# Shaping a nanobody interface against a GIY-YIG domain protein

The starting design is a 120-residue nanobody modelled against a GIY-YIG domain-containing protein from the Parcubacteria group. Its CDR1 and CDR2 loops face a helical surface rich in lysine and arginine, while CDR3 reaches across to a neighbouring strand. All structures and binding effects described here come from computation, not measurement.

Target sequence: MDSGIVYLLFSLKDHKTYLGSTDNLDRRMGEHNAGKTFSTKNRRPLKLVYKEIFDTILEARNRERYLKSRKGRKELRDIFISLNIGE

Starting nanobody: QVQLQESGGGSVQAGGSLRLSCVASGSTSGIELMDWYRQAPGKQRELVAGIDDDGDKEYGDFVKGRFTISRDNAKNTVYLQMDSLKPEDTAVYYCAALDIEDDYIYNLYWGHGTQVTVSS

This is the structural model for those sequences.
Amino acid sequence: MDSGIVYLLFSLKDHKTYLGSTDNLDRRMGEHNAGKTFSTKNRRPLKLVYKEIFDTILEARNRERYLKSRKGRKELRDIFISLNIGE
Amino acid sequence: QVQLQESGGGSVQAGGSLRLSCVASGSTSGIELMDWYRQAPGKQRELVAGIDDDGDKEYGDFVKGRFTISRDNAKNTVYLQMDSLKPEDTAVYYCAALDIEDDYIYNLYWGHGTQVTVSS
């Protein structure tokens, strides 16, 4: 029962995004908001704007890796457009 | 910051050709994808063509070989050669760029658009 979540954060400070994956989104958001994540501590406040839910954390990790790949970046771009990011 | 400026739009009769240009300026070293989108009044924005930093290309289904995207890396410029234009190609054409600053900071930039009008 270890589901996985790919999630996208939007920084209200720099208007840019953060893409990650986790097995516990509530815990992970708590870490981001508390400034415990080096890559986002200076980018707060952060807003969760998108998530995908998977049956396993392994599937979520693979999805995150795919979206960050050259092939998957086209799909990530389409997600951004659907969310009006960059507009 | 990345700024995108389109040019080359205008009016043409059906069957004609136009060539659009999009120049990227500013902090351009992280641009991985450059795309053309179009939007007609009352319709959803749709992908026309895209090209990545390796030169791999994609086209919207409606293009059917009529348009060609190309890139001049030295000038940070992407071109859209539009041939065999039809009235249904009438739209504002937008340039977009996907910029990546590190493994997890992703940015999407848009140009202001250039009007293409194709008359019967």

Numbering runs sequentially along each chain, without an antibody scheme. Binder E32, D35, D53, D54 and E58 form salt bridges across target R70, R73, K74 and R77, and binder E101 pairs with target K16. Binder L98, Y106, L108 and W110 cover a hydrophobic patch made of target L76, F80 and I81.

Every swap is in the binder. Each candidate is compared with its parent, the best design up to that point.

## Candidate 1: E58→S

With E58→S in CDR2, predicted affinity falls. The parent's glutamate rests against target K74 and forms salt bridges with it and R77. Serine is short and neutral, so losing that charge pairing is a likely cause, although the candidate cannot be placed reliably on the target. E58 stays.

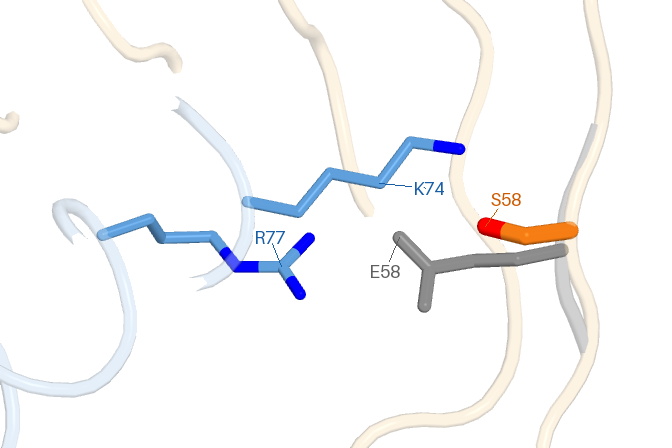
E58→S beside target K74 and R77, with the old side chain in gray, the new one in orange and target residues in blue. Only one of the repeated predictions is pictured each time, with dashes for its possible hydrogen bonds; the discussion ignores those that don't recur across predictions.

## Candidate 2: E58→D

E58→D lowers predicted affinity and is set aside. Aspartate keeps the negative charge facing target K74 and R77 but is one methylene shorter. No dependable binding pose emerges, yet together with the serine result this suggests that the position needs reach as well as charge.

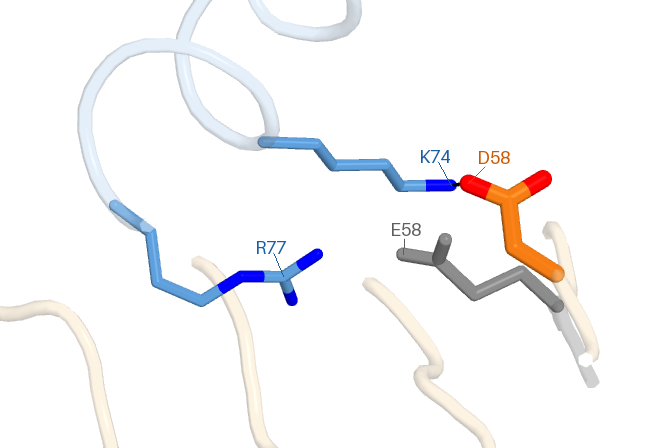
E58→D with target K74 and R77.

## Candidate 3: D35→Q

After D35→Q in CDR1, predicted affinity falls sharply. The aspartate lies against target R77 in a salt bridge. Glutamine can form hydrogen bonds, but it is longer and cannot balance the arginine's charge. Either difference could matter, as the candidate's placement is uncertain. The parent keeps D35.

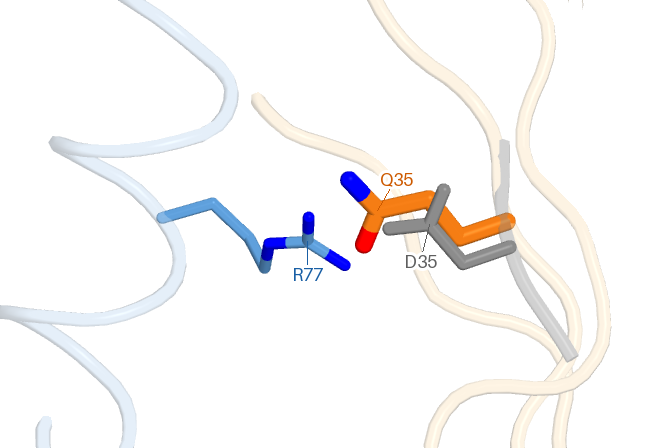
D35→Q next to target R77.

## Candidate 4: E58→T, I100→L, E101→D, N107→D

Combining E58→T in CDR2 with I100→L, E101→D and N107→D in CDR3 brings a large fall in predicted affinity. In the parent, E58 pairs with target K74 and R77, I100 touches target R73, and E101 and N107 meet target K16, the glutamate through a salt bridge.

The candidate has no convincing pose and is dropped. Removing the long acid at 58 plausibly contributes, given the earlier swaps there, but the individual effects cannot be separated.

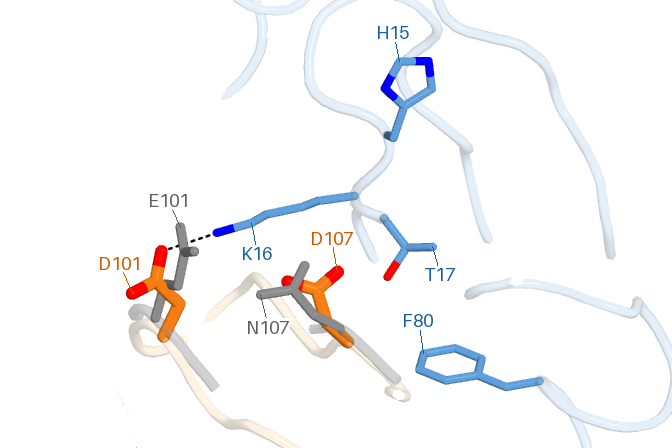
N107→D and E101→D among target H15, K16, T17 and F80.

## Candidate 5: Y106→S

Y106→S in CDR3 leaves predicted affinity about level. Tyrosine lies against target K68, L76 and F80 while its backbone hydrogen-bonds to target T17. Serine keeps only the F80 part of that packing but bonds more extensively to T17, including through its hydroxyl. Nearby, binder Y104 gains a backbone hydrogen bond to target R43 as binder I105 loses touch with that arginine.

The new polar contacts may offset the lost packing. With no clear gain, Y106 is retained.

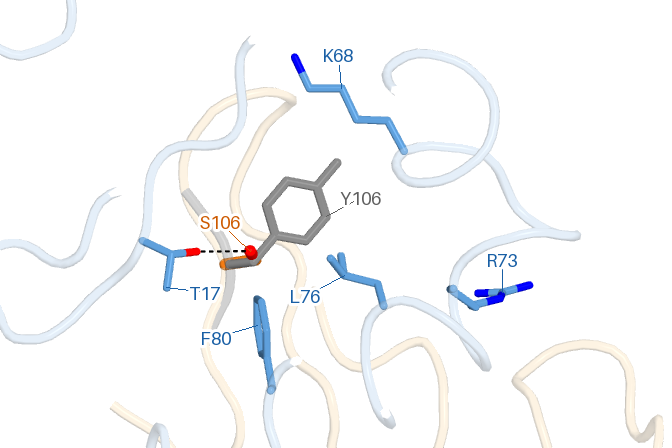
Y106→S surrounded by target T17, K68, R73, L76 and F80.

## Candidate 6: L33→G, Y104→V, Y106→H, L108→I

When L33→G in CDR1 joins Y104→V, Y106→H and L108→I in CDR3, predicted affinity falls. The parent's L33 lies along target R73, K74 and R77, its Y104 meets target Y18 and S39, and its Y106 and L108 cover the hydrophobic patch. The swaps remove considerable side-chain bulk, which may loosen the fit. The pose is unresolved, no single swap can be blamed, and none is kept.

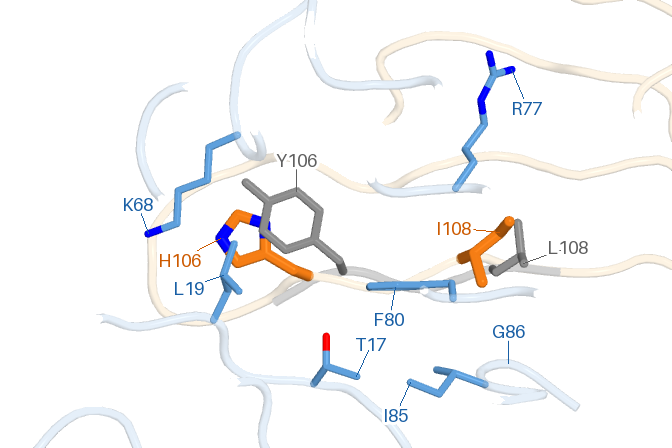
Y106→H and L108→I with target T17, L19, K68, R77, F80, I85 and G86.

## Candidate 7: D54→E

With D54→E in CDR2, predicted affinity rises. Aspartate already forms a salt bridge with target R70, and glutamate preserves it while also settling against the arginine. The extra methylene probably allows a closer fit without sacrificing charge. Elsewhere, binder Y104 gains a backbone-to-backbone hydrogen bond with target L19, which may also help. This candidate becomes the parent.

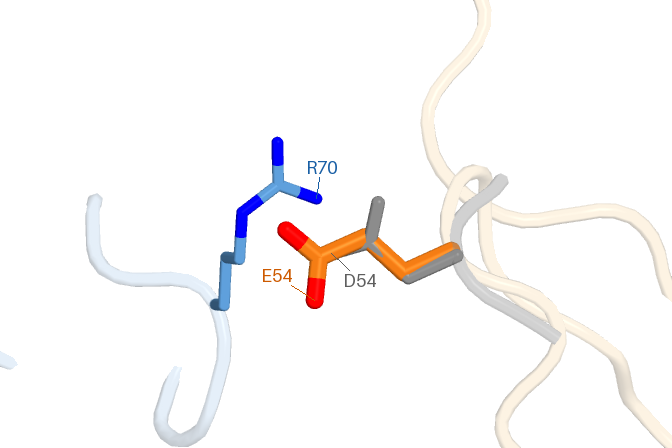
D54→E beside target R70.

## Candidate 8: N107→E

N107→E in CDR3 sends predicted affinity steeply down. In the parent, asparagine touches target K16 and hydrogen-bonds to the backbone of target H15. An acid near a lysine might look attractive, but glutamate is longer and lacks the amide's hydrogen-bond donor. It may therefore suit the nearby backbone poorly, though there is no reliable pose to confirm this. N107 stays.

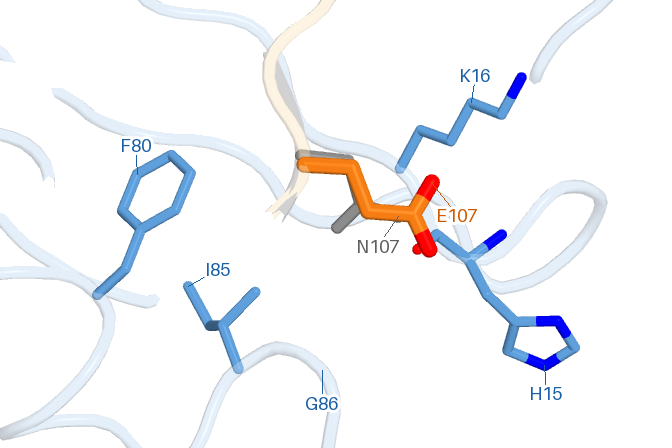
N107→E near target H15, K16, F80, I85 and G86.

## Candidate 9: L108→I

The CDR3 swap L108→I makes predicted affinity fall. Both side chains contact target F80 and I81, and isoleucine also reaches I85, so the contacts do not explain the loss. Branching closer to the backbone may fit the loop less comfortably. Leucine is retained.

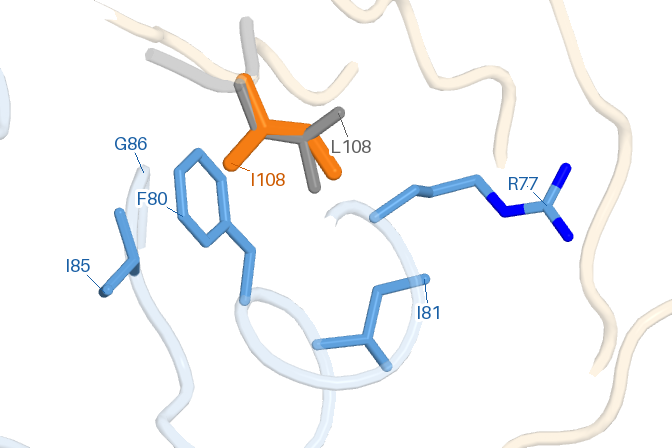
L108→I with target R77, F80, I81, I85 and G86.

## Candidate 10: L98→E

Under L98→E in CDR3, predicted affinity falls a long way. Leucine sits against target R73 and F80, where the basic surface meets the hydrophobic patch. Glutamate could in principle pair with the arginine, but burying a charge beside phenylalanine is probably costly. The candidate finds no well-defined placement, and L98 remains.

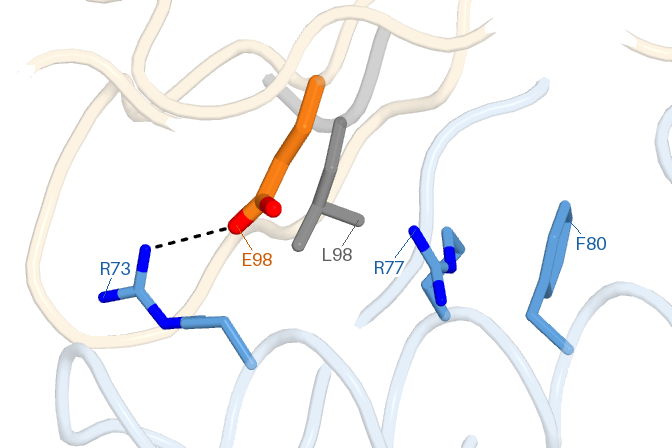
L98→E among target R73, R77 and F80.

## Candidate 11: D35→Q, D53→N, Y106→S, L108→F

Together, D35→Q, D53→N, Y106→S and L108→F, spread over all three CDRs, cause a steep fall in predicted affinity. The first two neutralize acids that pair with target R77 and R70 respectively, and the others reshape the surface covering target F80. The resulting pose is uncertain. D35→Q was very damaging alone in an earlier parent and could be enough to explain this result, though the other swaps may contribute. None is carried forward.

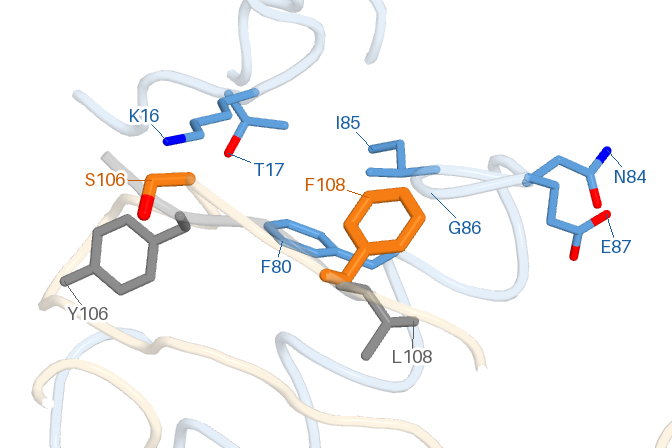
Y106→S and L108→F, laid onto the parent's pose, with target K16, T17, F80, N84, I85, G86 and E87.

## Candidate 12: D103→H

After D103→H in CDR3, predicted affinity is essentially unchanged. The parent's residue hydrogen-bonds to target K68 through its backbone, whereas histidine only grazes that lysine. Because the original contact uses the main chain, the side chain's identity may matter little here. The parent keeps D103.

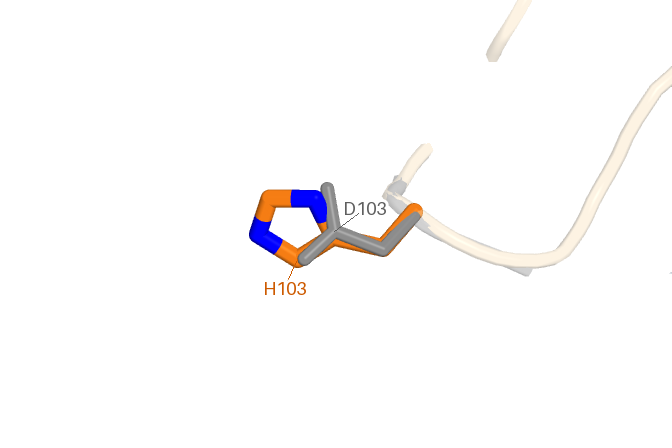
D103→H, with no target residue close enough to be drawn.

## Candidate 13: E32→D

E32→D in CDR1 produces a large rise in predicted affinity. Glutamate lies against target R73 and forms a salt bridge with it. Aspartate does the same and also pairs with target R70, so the shorter side chain seems to hold its charge where both arginines can share it. Shortening an acid was unfavorable at binder position 58, which suggests that the best length depends on local geometry. This candidate is the new parent.

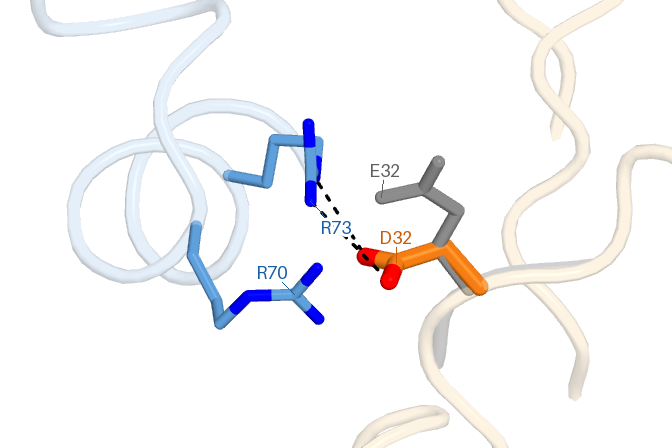
E32→D with target R70 and R73.

## Candidate 14: Y106→R

With Y106→R in CDR3, predicted affinity falls heavily. Arginine maintains backbone bonding to target T17 and contact with target K68, L76 and F80, but loses the tyrosine's contact with target R73. Binder Y104 meanwhile gains a contact with target S39.

These modest shifts hardly account for so large a loss. Since neutral serine was tolerated earlier, repulsion from target K68 and R73 is a likelier cause than removal of the ring. Y106 stays.

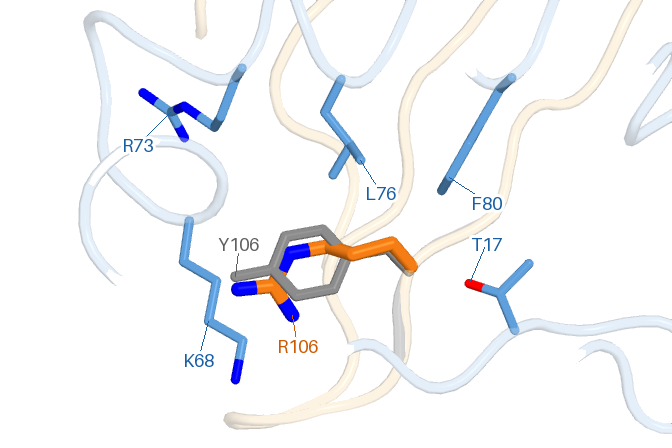
Y106→R amid target T17, K68, R73, L76 and F80.

## Candidate 15: E101→N

The CDR3 swap E101→N sharply lowers predicted affinity. Glutamate rests on target K16 and forms a salt bridge with it, while the shorter, neutral asparagine makes no lasting contact with the target. That pairing appears to be an important anchor for the loop, and E101 is kept.

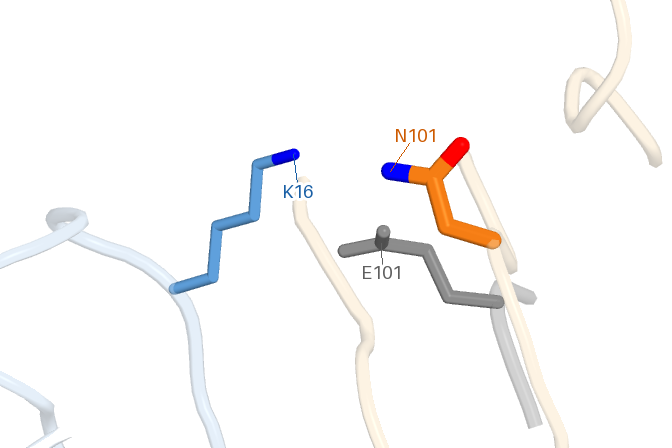
E101→N beside target K16.

## Candidate 16: L33→S, L98→I, D103→S, N107→G

For L33→S in CDR1 with L98→I, D103→S and N107→G in CDR3, predicted affinity falls far below the parent's. Before the swaps, binder L33 and L98 between them cover target R73, K74, R77 and F80, the D103 backbone bonds to target K68, and N107 touches target K16. Reduced nonpolar contact and a more flexible loop could both hurt, but the changes are not isolated and no trustworthy pose results. The parent stands.

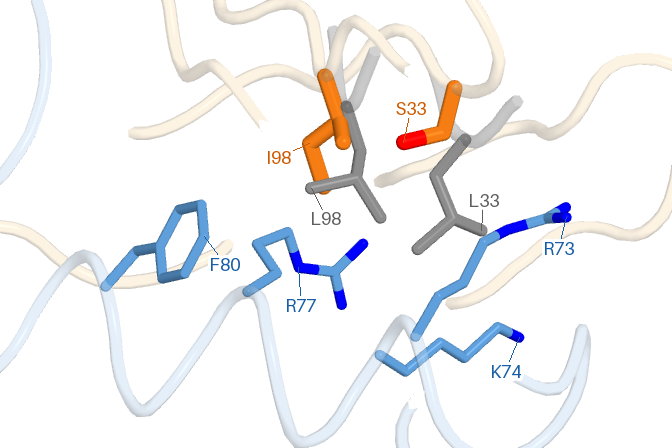
L33→S and L98→I with target R73, K74, R77 and F80.

## Candidate 17: L33→I, D53→S, D103→E, Y104→H

With L33→I in CDR1, D53→S in CDR2, and D103→E and Y104→H in CDR3, predicted affinity rises. Histidine preserves the tyrosine's contact with target Y18 and its backbone pairing with target L19, and adds side-chain hydrogen bonds to the L19 backbone and target K68. Binder E103 retains the backbone bond to K68.

There are losses too. Binder I33 stays against target R73 and K74 but leaves R77, S53 has no persistent contact, and the salt bridges from binder positions 53 and 54 to target R70 disappear. The histidine's bonds may help outweigh these, but no swap can be credited alone. All four are carried forward.

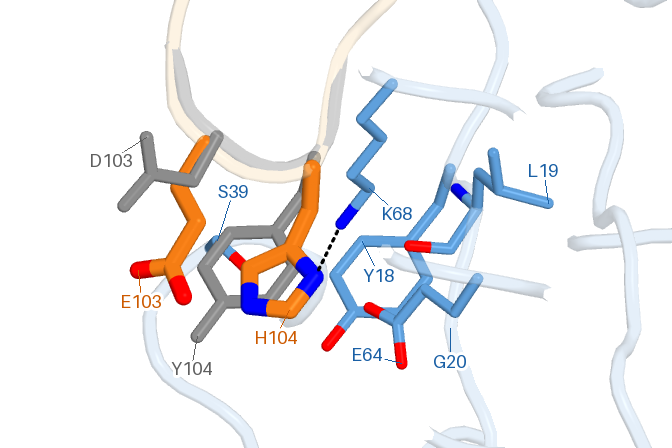
Y104→H and D103→E near target Y18, L19, G20, S39, E64 and K68.

## The resulting design

Candidate 17 is the best overall, with a confidently modelled interface and predicted affinity far above the start. It carries E32→D, L33→I, D53→S, D54→E, D103→E and Y104→H. In this model, target R70 forms salt bridges with binder D52 and D56 and still touches binder E54, while binder D32 pairs with target R73.

Final nanobody: QVQLQESGGGSVQAGGSLRLSCVASGSTSGIDIMDWYRQAPGKQRELVAGIDSEGDKEYGDFVKGRFTISRDNAKNTVYLQMDSLKPEDTAVYYCAALDIEDEHIYNLYWGHGTQVTVSS

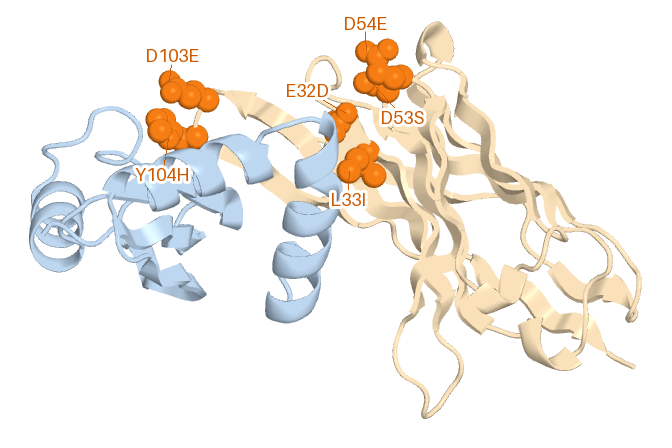
The final complex, with the target in pale blue, the binder in pale orange and side chains that differ from the start as orange spheres.

## What this target wants from a binder

The predictions favor acids of the appropriate length facing the target's basic residues: aspartate at binder position 32 for R73, aspartate at 35 and glutamate at 58 for R77, glutamate at 54 beside R70, and glutamate at 101 for K16. The acid at 53 appears dispensable, at least when neighbouring acids engage R70.

Over target F80 and I81, the models prefer leucine at binder positions 98 and 108, supported by framework Y37 and W110. Along the target strand they favor CDR3 backbone hydrogen bonds and asparagine at 107. Binder I33 and H104 are supported only as part of a combination, while 103 tolerates some variety and 106 accepts tyrosine or serine.

The predictions argue against neutralizing binder positions 35, 58 or 101, shortening the acid at 58, or placing arginine at 106 or isoleucine at 108. They also discourage adding acids indiscriminately: even against this basic target, glutamate at 98 or 107 sharply lowers predicted affinity.